# Designing a minibinder for ribosomal protein uS7

The target is the small ribosomal subunit protein uS7 from Tremblaya princeps, possibly a single domain of it. The binder is a 93-residue minibinder.

Target sequence: MARKCGAVKLRSCCDPLFEAPEVGRLVNLVMVSGKKTVAARIVYTALAMLSPDRRRSYELLMQALHNIKPSAEIRTRRMGGASYRVPAEICSKRRMSLALRWLKSAAMRRRERYAHVRLYNEILDALSRRGGAVRQRDEVHRLAHANRAFSHSRRG

Starting binder sequence: DSEELEEELDELEEEQDELIDKLQELYDEFLELREELNRLKAEGASSEEIEEVKEKLKEVKEKIKELAKKLHKVTQKMQEVEEKLDEIEEEEQ

A model of the two together, with the target as the first chain:
């Protein structure tokens, strides 16, 4: 049966080498044209550059992702026929998804020649609370804060 | 001396490239062996066949661990040399 990969269980997005779902999700985000093995090479190489120990590399990745995760975002709402932007809180799963997306996007915008170097350097910058992914989070927070203040200032 | 540091950096970059190439070959081998193991389990292969693949997986993981140690050391040394070059450029500027 060419059916799904045993749907329930397997944590099918878990990476076989690091045995962690966040690594598997990062590999999927990095993947171009279905070339998962190429994407895995990029991610594994970047993580190996962080630390010789895979558990420690995973911990560093998770710390970087924690530094990128947003607590709020802006959503467009329609009320009374008008559209306006309001801050919204973000559930835990979406926070991680955004962090992974921003990490990948920021890494790909870097100028280094090799993708694994771009990813490695973006992770290092995020660990120091710098870099494009952290700046993306900061911008979203700034916008959320500005809109929250505007909404409440009507009362004083 | 900046010329010496640039030569050292070039040598380290070449060493890093070689280690990365070897690691990526091992990553490919690991992934292939994991697929083979899954296939053998699904087919109900003998425990001897399954253990043979498990032993190969263990060997590849150990090689990955050893090369990752070397890669990390080379990467750290490169950062040190780059810092020294940056200091020299600041002084010359």
């Amino acid at each position: 049966m060419a059916r799904k990969c045993g749907a329930v269980k397997l944590r099918s997005c878990c990476d076989p080498l690091f045995e962690a779902p966040e690594v598997g999700r990062l590999v999927n985000l990095v993947m171009v044209s279905g070339k998962k093995t190429v994407a895995a090479r990029i991610v594994y190489t970047a993580l190996a550059m962080l630390s010789p120990d895979r558990r420690r590399s995973y911990e560093l990745l998770m710390q970087a992702l924690h530094n990128i995760k947003p607590s709020a975002e802006i959503r467009t709402r329609r009320m009374g026929g008008a559209s306006y932007r309001v801050p919204a809180e973000i559930c835990s799963k979406r926070r991680m998804s955004l962090a992974l997306r921003w990490l990948k996007s920021a890494a790909m915008r870097r100028r280094e020649r090799y993708a694994h170097v771009r990813l490695y350097n973006e992770i290092l910058d995020a660990l120091s609370r710098r870099g494009g992914a952290v700046r993306q989070r900061d911008e979203v927070h700034r916008l959320a804060h500005a809109n929250r203040a505007f909404s409440h200032s009507r009362r004083g | 001396d900046s010329e010496e540091l640039e030569e050292e950096l070039d040598e380290l970059e070449e060493e890093q490239d070689e280690l990365i190439d070897k690691l990526q070959e091992l990553y490919d081998e690991f992934l292939e062996l994991r697929e083979e193991l899954n296939r053998l389990k699904a087919e109900g292969a003998s425990s001897e066949e399954i253990e043979e693949v498990k032993e190969k997986l263990k060997e590849v993981k150990e090689k990955i661990k050893e090369l990752a140690k070397k890669l990390h050391k080379v990467t750290q040394k490169m950062q040190e040399v780059e810092e020294k070059l940056d200091e020299i450029e600041e002084e010359e500027q």

Everything below, structures and outcomes alike, is computed by a structure prediction model; nobody has measured binding here.

The site on the target mixes helices and loops. Its helical part offers T37, A40, R41, Y44, T45, A48, M49, L50 and R54, and further along H116, V117, Y120 and L124. The loops add P16, L17 and E19 on one side, S51, P52 and D53 on another, and Y114. So the binder meets greasy patches, aromatic rings and a few charges, notably the positive R41 and R54 and the negative E19.

The binder meets this site with two helices. On helix 1, I20 rests on the target's T45 and H116, Q24 and D28 both engage R41, Y27 covers L17 and Y44, and F30 sits against P16 and L17. On helix 2, L71 fills the space by A48 and M49, K69 and H72 lie along the P52 loop, and Q79 hydrogen-bonds to Y120. K61 sits near R54, two positive charges facing each other.

Each candidate applies one or two swaps to the parent, meaning the best design so far. A candidate that is predicted to do better becomes the next parent.

## 1. K61R and A68G

Both swaps are on helix 2: K61R beside the target's R54, and A68G near A48 and P52. One would expect this candidate to bind the target about as tightly as the parent, so the starting design stays the parent. R61 now packs against R54 but is still a positive charge beside a positive charge, while G68 keeps the same loose proximity to A48 and P52 that A68 had. Trading lysine for arginine preserves the charge, which probably explains why little changes.

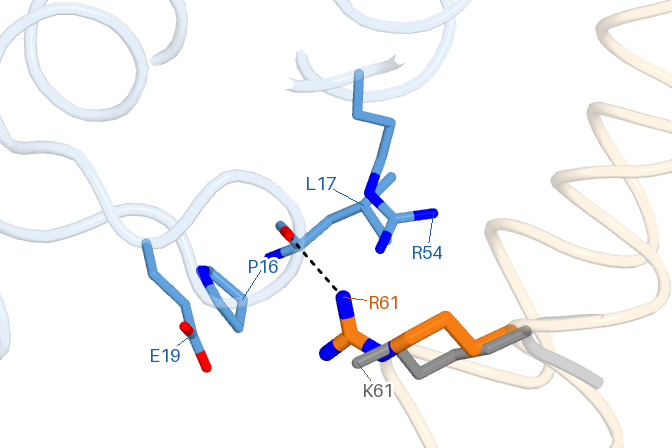
K61R in close-up, with the old side chain in gray, the new one in orange and target residues P16, L17, E19 and R54 in blue. The close-ups each come from a single predicted structure, whose polar contacts are dashed; the description keeps to bonds found in a majority of the models.

## 2. Q16R and K65H

Q16R is near the start of helix 1, and K65H is on helix 2. The predicted status of this pair is improved affinity over the parent, and it becomes the new parent. Q16 is only loosely near the target's M49; R16 is instead loosely near Y114 and V117. K65 has no steady partner, whereas the H65 side chain hydrogen-bonds to the backbone of P52 and packs on that proline. The neighboring A68 now packs on P52 too. The new contacts at the P52 loop are a likely contributor, but the swaps came together, so neither can claim the gain.

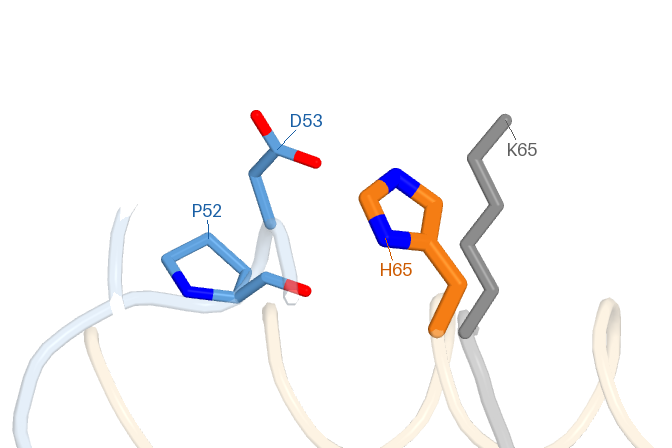
K65H in close-up, with target residues P52 and D53.

## 3. K61R

Here K61R returns, alone, on the new parent. Predicted binding strength seems level with the parent's, which stays in place. Lysine and arginine both sit close to the target's R54 with the same charge, and no new contact appears. As in the first candidate, swapping one positive side chain for another seems to be close to neutral here.

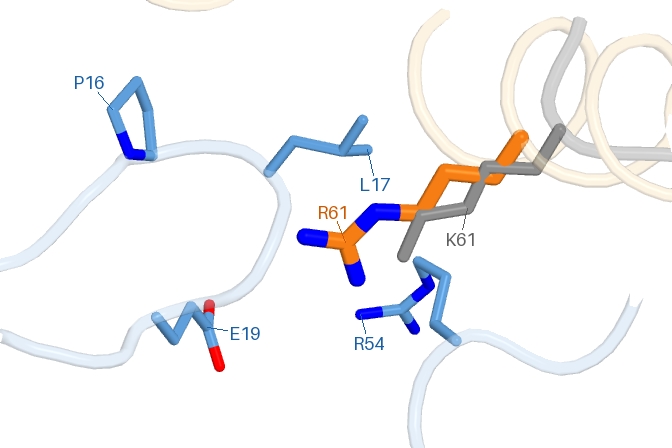
K61R on the newer parent, with target residues P16, L17, E19 and R54.

## 4. K61Q and L71M

K61Q removes the positive charge near R54, and L71M reshapes the greasy side chain facing the target's A48 and M49. One would expect this candidate to bind far more weakly than the parent, which is kept. The whole pose shifts. Q61 ends up loosely near S12 and C13, and M71 keeps A48 but loses M49. On helix 1, Q24 loses its hydrogen bond to T45, and Y27 loses both L17 and its hydrogen bond to the backbone of Y44. New contacts form, including a salt bridge from D21 to R41, yet they don't appear to compensate. Which swap triggers the shift can't be told from this pair.

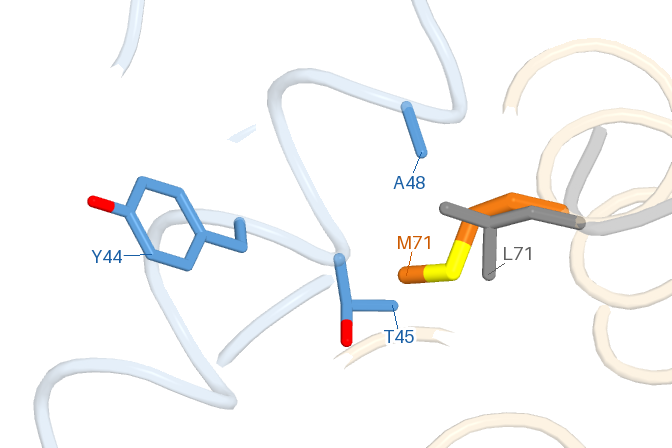
L71M in close-up, the old binder laid onto the new pose, with target residues Y44, T45 and A48.

## 5. F30W and K69S

F30W enlarges the aromatic ring that sits on the target's P16 and L17; K69S shortens the helix 2 side chain that packs on P52. Predicted affinity is greatly diminished against the parent, and the parent stands. The model doesn't settle on a position for either new side chain, so there are no contacts to compare. Tryptophan is bulkier than phenylalanine and may not fit the same space, but the loss of K69 could matter just as much.

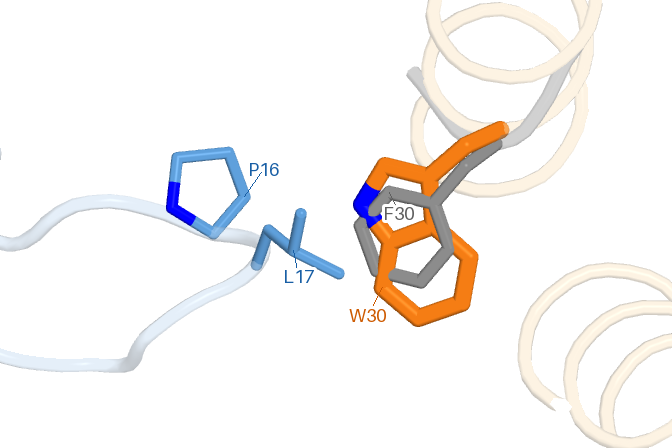
F30W in close-up, the variant laid onto the earlier design's pose, with target residues P16 and L17.

## 6. R16A

This single swap cuts R16, on helix 1, back to alanine. Predicted binding strength seems far lower than the parent's, so the parent keeps R16. The arginine is only loosely near the target's Y114 and V117, and A16 reaches nothing steadily. Contacts also vanish on helix 2, where A68 lets go of P52 and L71 lets go of A48. Alanine's small size explains the lost reach, but such faint contacts don't account for so large a predicted drop.

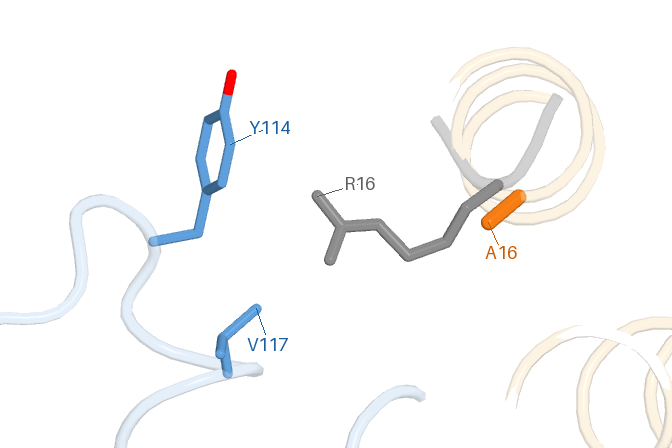
R16A in close-up, with target residues Y114 and V117.

## 7. L71I

L71I keeps a greasy side chain of the same size but moves its branch closer to the helix backbone. One would expect the candidate to bind the target much more weakly than the parent, which carries on unchanged. L71 packs on the target's A48 and M49; for I71 the model finds no dependable placement. Since this swap is alone, the predicted loss belongs to it, and it suggests that the shape of the side chain matters here as well as its greasiness.

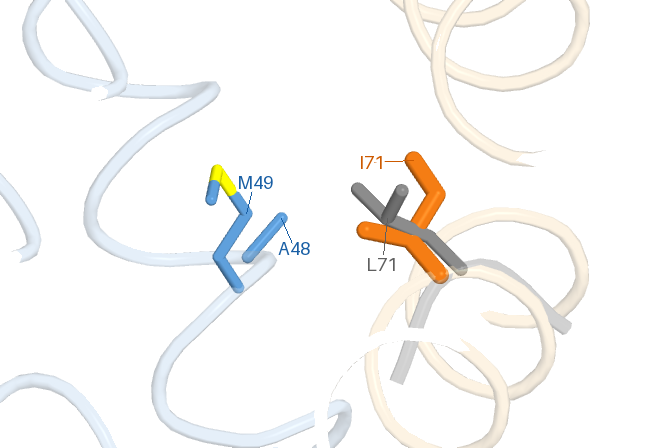
L71I in close-up, with target residues A48 and M49.

## 8. R34D

R34D, on helix 1, turns a long positive side chain into a short negative one beside the target's P16. Its predicted status is improved affinity over the parent, and it becomes the new parent. Both R34 and D34 pack on P16, so the listed contacts don't explain the gain. What is certain is that the charge has flipped and the side chain has shrunk; which of these helps is open.

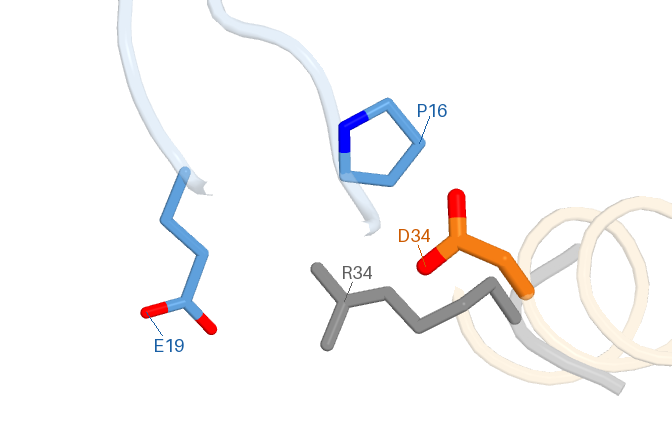
R34D in close-up, with target residues P16 and E19.

## 9. Y27Q

Y27Q replaces an aromatic ring in the middle of helix 1 with a smaller polar side chain. Predicted binding strength seems far below the parent's, and the parent remains. Y27 packs on the target's L17 and Y44 and hydrogen-bonds to the backbone of Y44; Q27 keeps only the packing on Y44. K61 gains a salt bridge with E19, and its backbone hydrogen-bonds to R54, but that doesn't seem to make up for the missing ring. The likely reason is that glutamine offers less greasy surface to L17 and Y44.

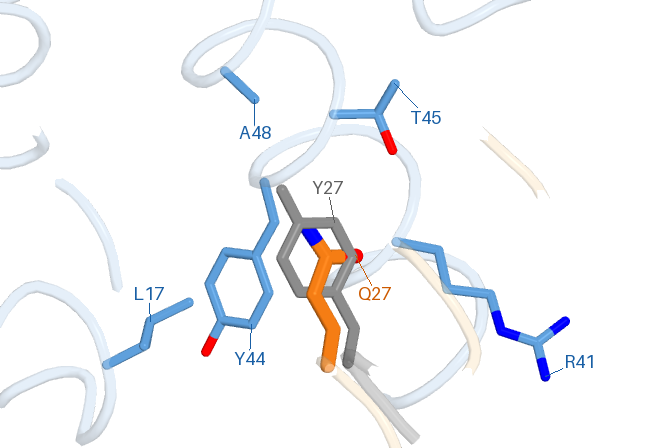
Y27Q in close-up, with target residues L17, R41, Y44, T45 and A48.

## 10. Y27D and L71V

Y27D puts a negative charge where the tyrosine meets L17 and Y44, and L71V shortens the leucine that meets A48 and M49. One would expect this candidate to bind far more weakly than the parent, which is retained. Neither D27 nor V71 gets a trustworthy position in the model. A small charged group is a poor match for a greasy, aromatic patch, so Y27D plausibly hurts, but L71V may share the blame.

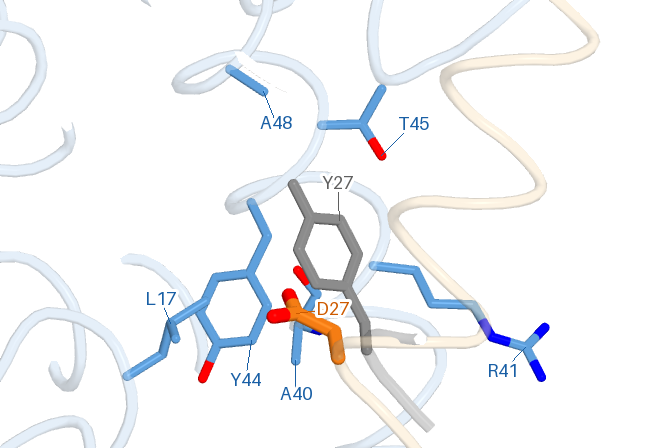
Y27D in close-up, the variant laid onto the earlier design's pose, with target residues L17, A40, R41, Y44, T45 and A48.

## 11. F30S and K61R

F30S strips the ring from the helix 1 position over P16 and L17, while K61R makes its familiar change on helix 2. Predicted affinity is greatly diminished versus the parent, which stays. S30 has no steady contact with the target. R61, by contrast, is busy: it packs on L17, forms a salt bridge with E19 and hydrogen-bonds to the backbone of P16. Because K61R alone looked neutral on an earlier parent, suspicion falls on F30S, where a small polar group replaces a large greasy one.

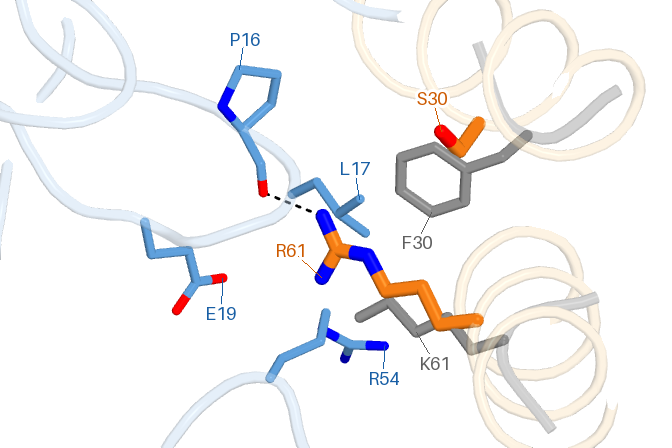
K61R and F30S in close-up, with target residues P16, L17, E19 and R54.

## 12. K61F and Q79A

K61F trades a charge for an aromatic ring, and Q79A trims the helix 2 side chain that hydrogen-bonds to the target's Y120. Predicted binding strength seems far lower than the parent's, so the parent holds. F61 makes plenty of contacts, with F18, A48, P52, D53 and R54, but in a different pose. A79 loses the hydrogen bond and is only loosely near Y114. More packing at one position evidently doesn't guarantee a better predicted complex, and the two swaps can't be separated.

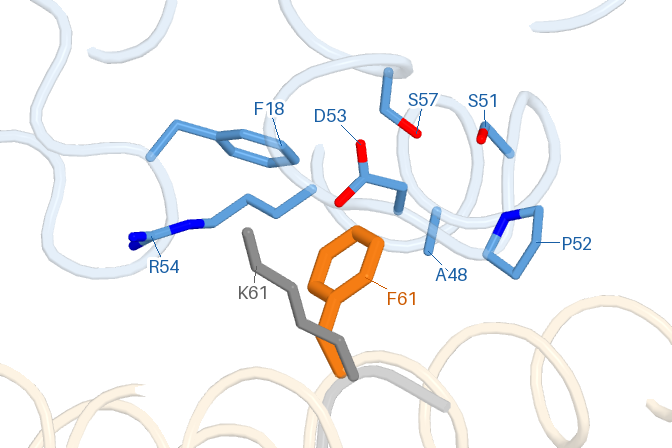
K61F in close-up, the old binder laid onto the new pose, with target residues F18, A48, S51, P52, D53, R54 and S57.

## 13. D34H

D34H revisits the helix 1 position beside P16, replacing aspartate with a ring that is often neutral. One would expect the candidate to bind about as tightly as the parent, and D34 is kept. Both side chains pack on P16. That hints that a negative charge isn't essential here.

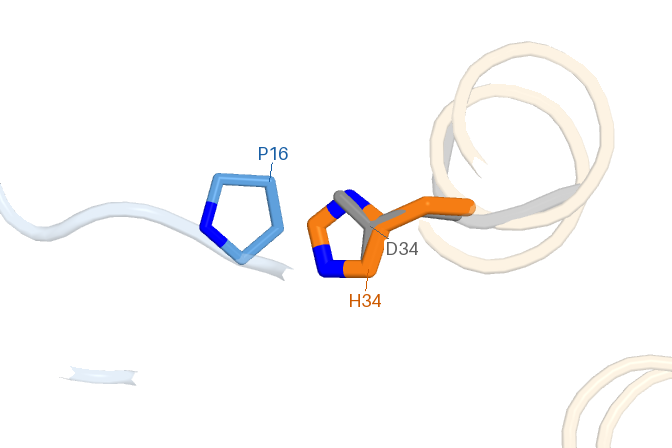
D34H in close-up, with target residue P16.

## 14. Q24I and A68R

Q24I makes a polar helix 1 position greasy, and A68R puts a long positive side chain where a small one packs on the target's P52. The predicted status is greatly diminished affinity versus the parent, which continues. Q24 packs on R41 and hydrogen-bonds to T45, and isoleucine's side chain can't form that hydrogen bond. R68 may simply be too large for its spot. The model places neither new side chain reliably, so both explanations stay tentative.

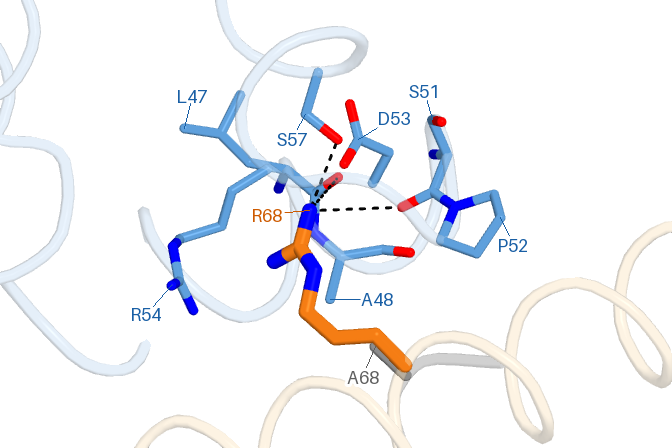
A68R in close-up, with target residues L47, A48, S51, P52, D53, R54 and S57.

## 15. D28Y

D28Y removes the negative charge on helix 1 that faces the target's R41. Predicted binding strength seems far lower than the parent's, and the parent keeps D28. The salt bridge with R41 disappears, leaving Y28 only loosely near T37 and R41. Q24 gains a hydrogen bond to R41 and Y27 packs on it, but these don't appear to replace the lost charge pairing, the likeliest reason for the drop.

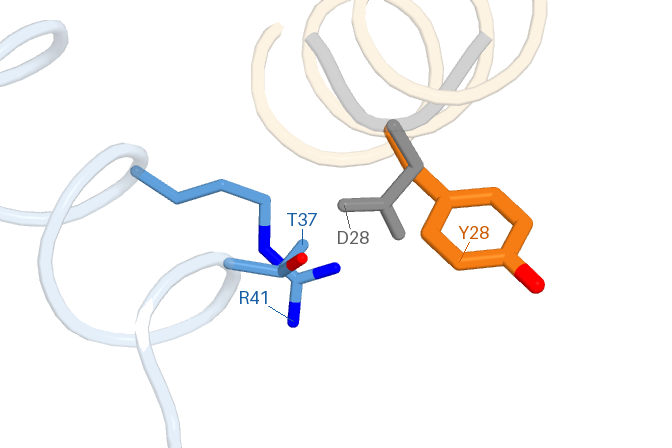
D28Y in close-up, with target residues T37 and R41.

## 16. R16N and L31F

Both swaps are on helix 1: R16N shortens the arginine near M49, Y114 and V117, and L31F enlarges the leucine packed on Y44. One would expect this candidate to bind much more weakly than the parent, which is unchanged. N16 has no steady contact, while F31 keeps Y44 and adds A40. Elsewhere D34 loses P16. Since R16A alone was also predicted to be costly, losing the arginine may be enough to explain this result, leaving L31F unjudged.

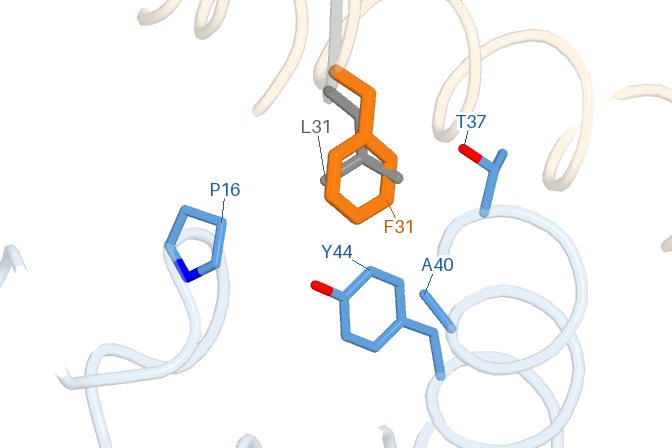
L31F in close-up, with target residues P16, T37, A40 and Y44.

## 17. Q79R and E83A

Q79R and E83A both lie toward the end of helix 2. The predicted status is improved affinity over the parent, and this candidate becomes the new parent. Q79 hydrogen-bonds to the target's Y120; R79 gives that up and packs on L124 instead. E83 touches nothing steadily, and neither does A83. The longer reach of arginine may help, but E83A also removes a negative charge, and the pair can't be untangled.

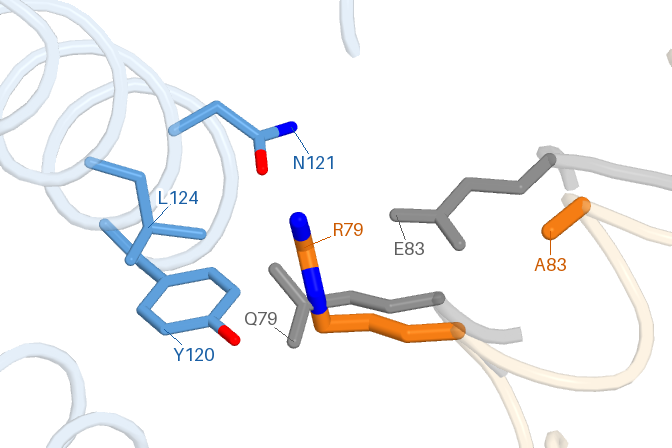
Q79R and E83A in close-up, with target residues Y120, N121 and L124.

## 18. Q24D and T75A

Q24D shortens and charges the helix 1 side chain facing R41 and T45, and T75A trims a helix 2 side chain that packs on M49 and Y120. Predicted binding strength seems lower than the parent's, a clear loss though not a drastic one, and the parent stays. D24 still packs on R41 but no longer hydrogen-bonds to T45. A75 keeps M49 and loses Y120. Either loss could contribute, even with Y27 newly packing on R41.

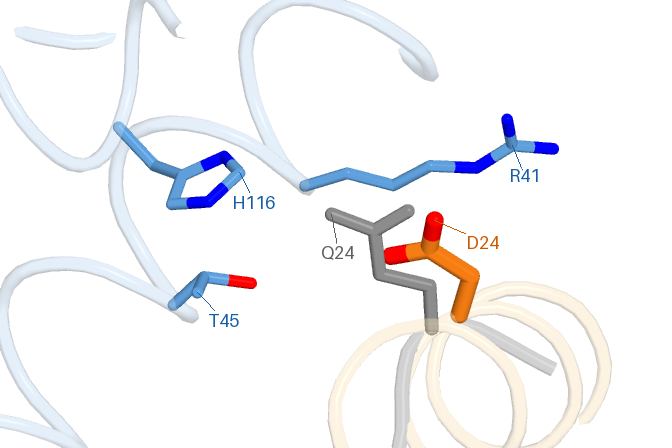
Q24D in close-up, with target residues R41, T45 and H116.

## The best design

The best design carries Q16R, K65H, R34D, Q79R and E83A, and it is predicted to bind far better than the starting one.

Final binder sequence: DSEELEEELDELEEERDELIDKLQELYDEFLELDEELNRLKAEGASSEEIEEVKEKLKEVKEKIHELAKKLHKVTQKMREVEAKLDEIEEEEQ

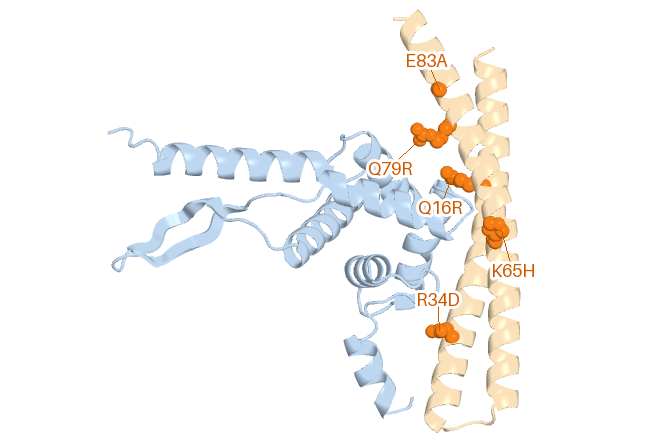
The whole final complex, target in pale blue and binder in pale orange, with the side chains that differ from the start as orange spheres.

## What this target wants from a binder

The predictions favor a greasy, well-shaped core. Position 27 wants tyrosine, which covers the target's L17 and Y44; glutamine alone was predicted to be very costly. Position 71 wants leucine against A48 and M49. Isoleucine alone fared badly, and methionine and valine fared badly in pairs. Position 30 seems to want phenylalanine on P16 and L17, though tryptophan and serine were each tried only alongside another swap.

Around that core, polar groups need matching partners. A negative charge at 28 suits the target's R41. Glutamine at 24 serves both R41 and T45, and neither isoleucine nor aspartate improved on it, again in pairs. Along the P52 loop, histidine at 65 and a small residue at 68 look favorable, with less certainty.

Some preferences lack a clear contact-based reason. Arginine at 16 is worth keeping over alanine, and aspartate or histidine at 34 looks equally good. At 61, lysine and arginine are interchangeable on the evidence here, and in the final model K61 pairs with E19 despite sitting near R54. Arginine at 79 with alanine at 83 is favored as a pair.

What to avoid is shrinking or charging the tyrosine at 27, reshaping the leucine at 71, or giving up the negative charge facing R41. New contacts are no guarantee either: several candidates gained some and were still predicted to bind more weakly.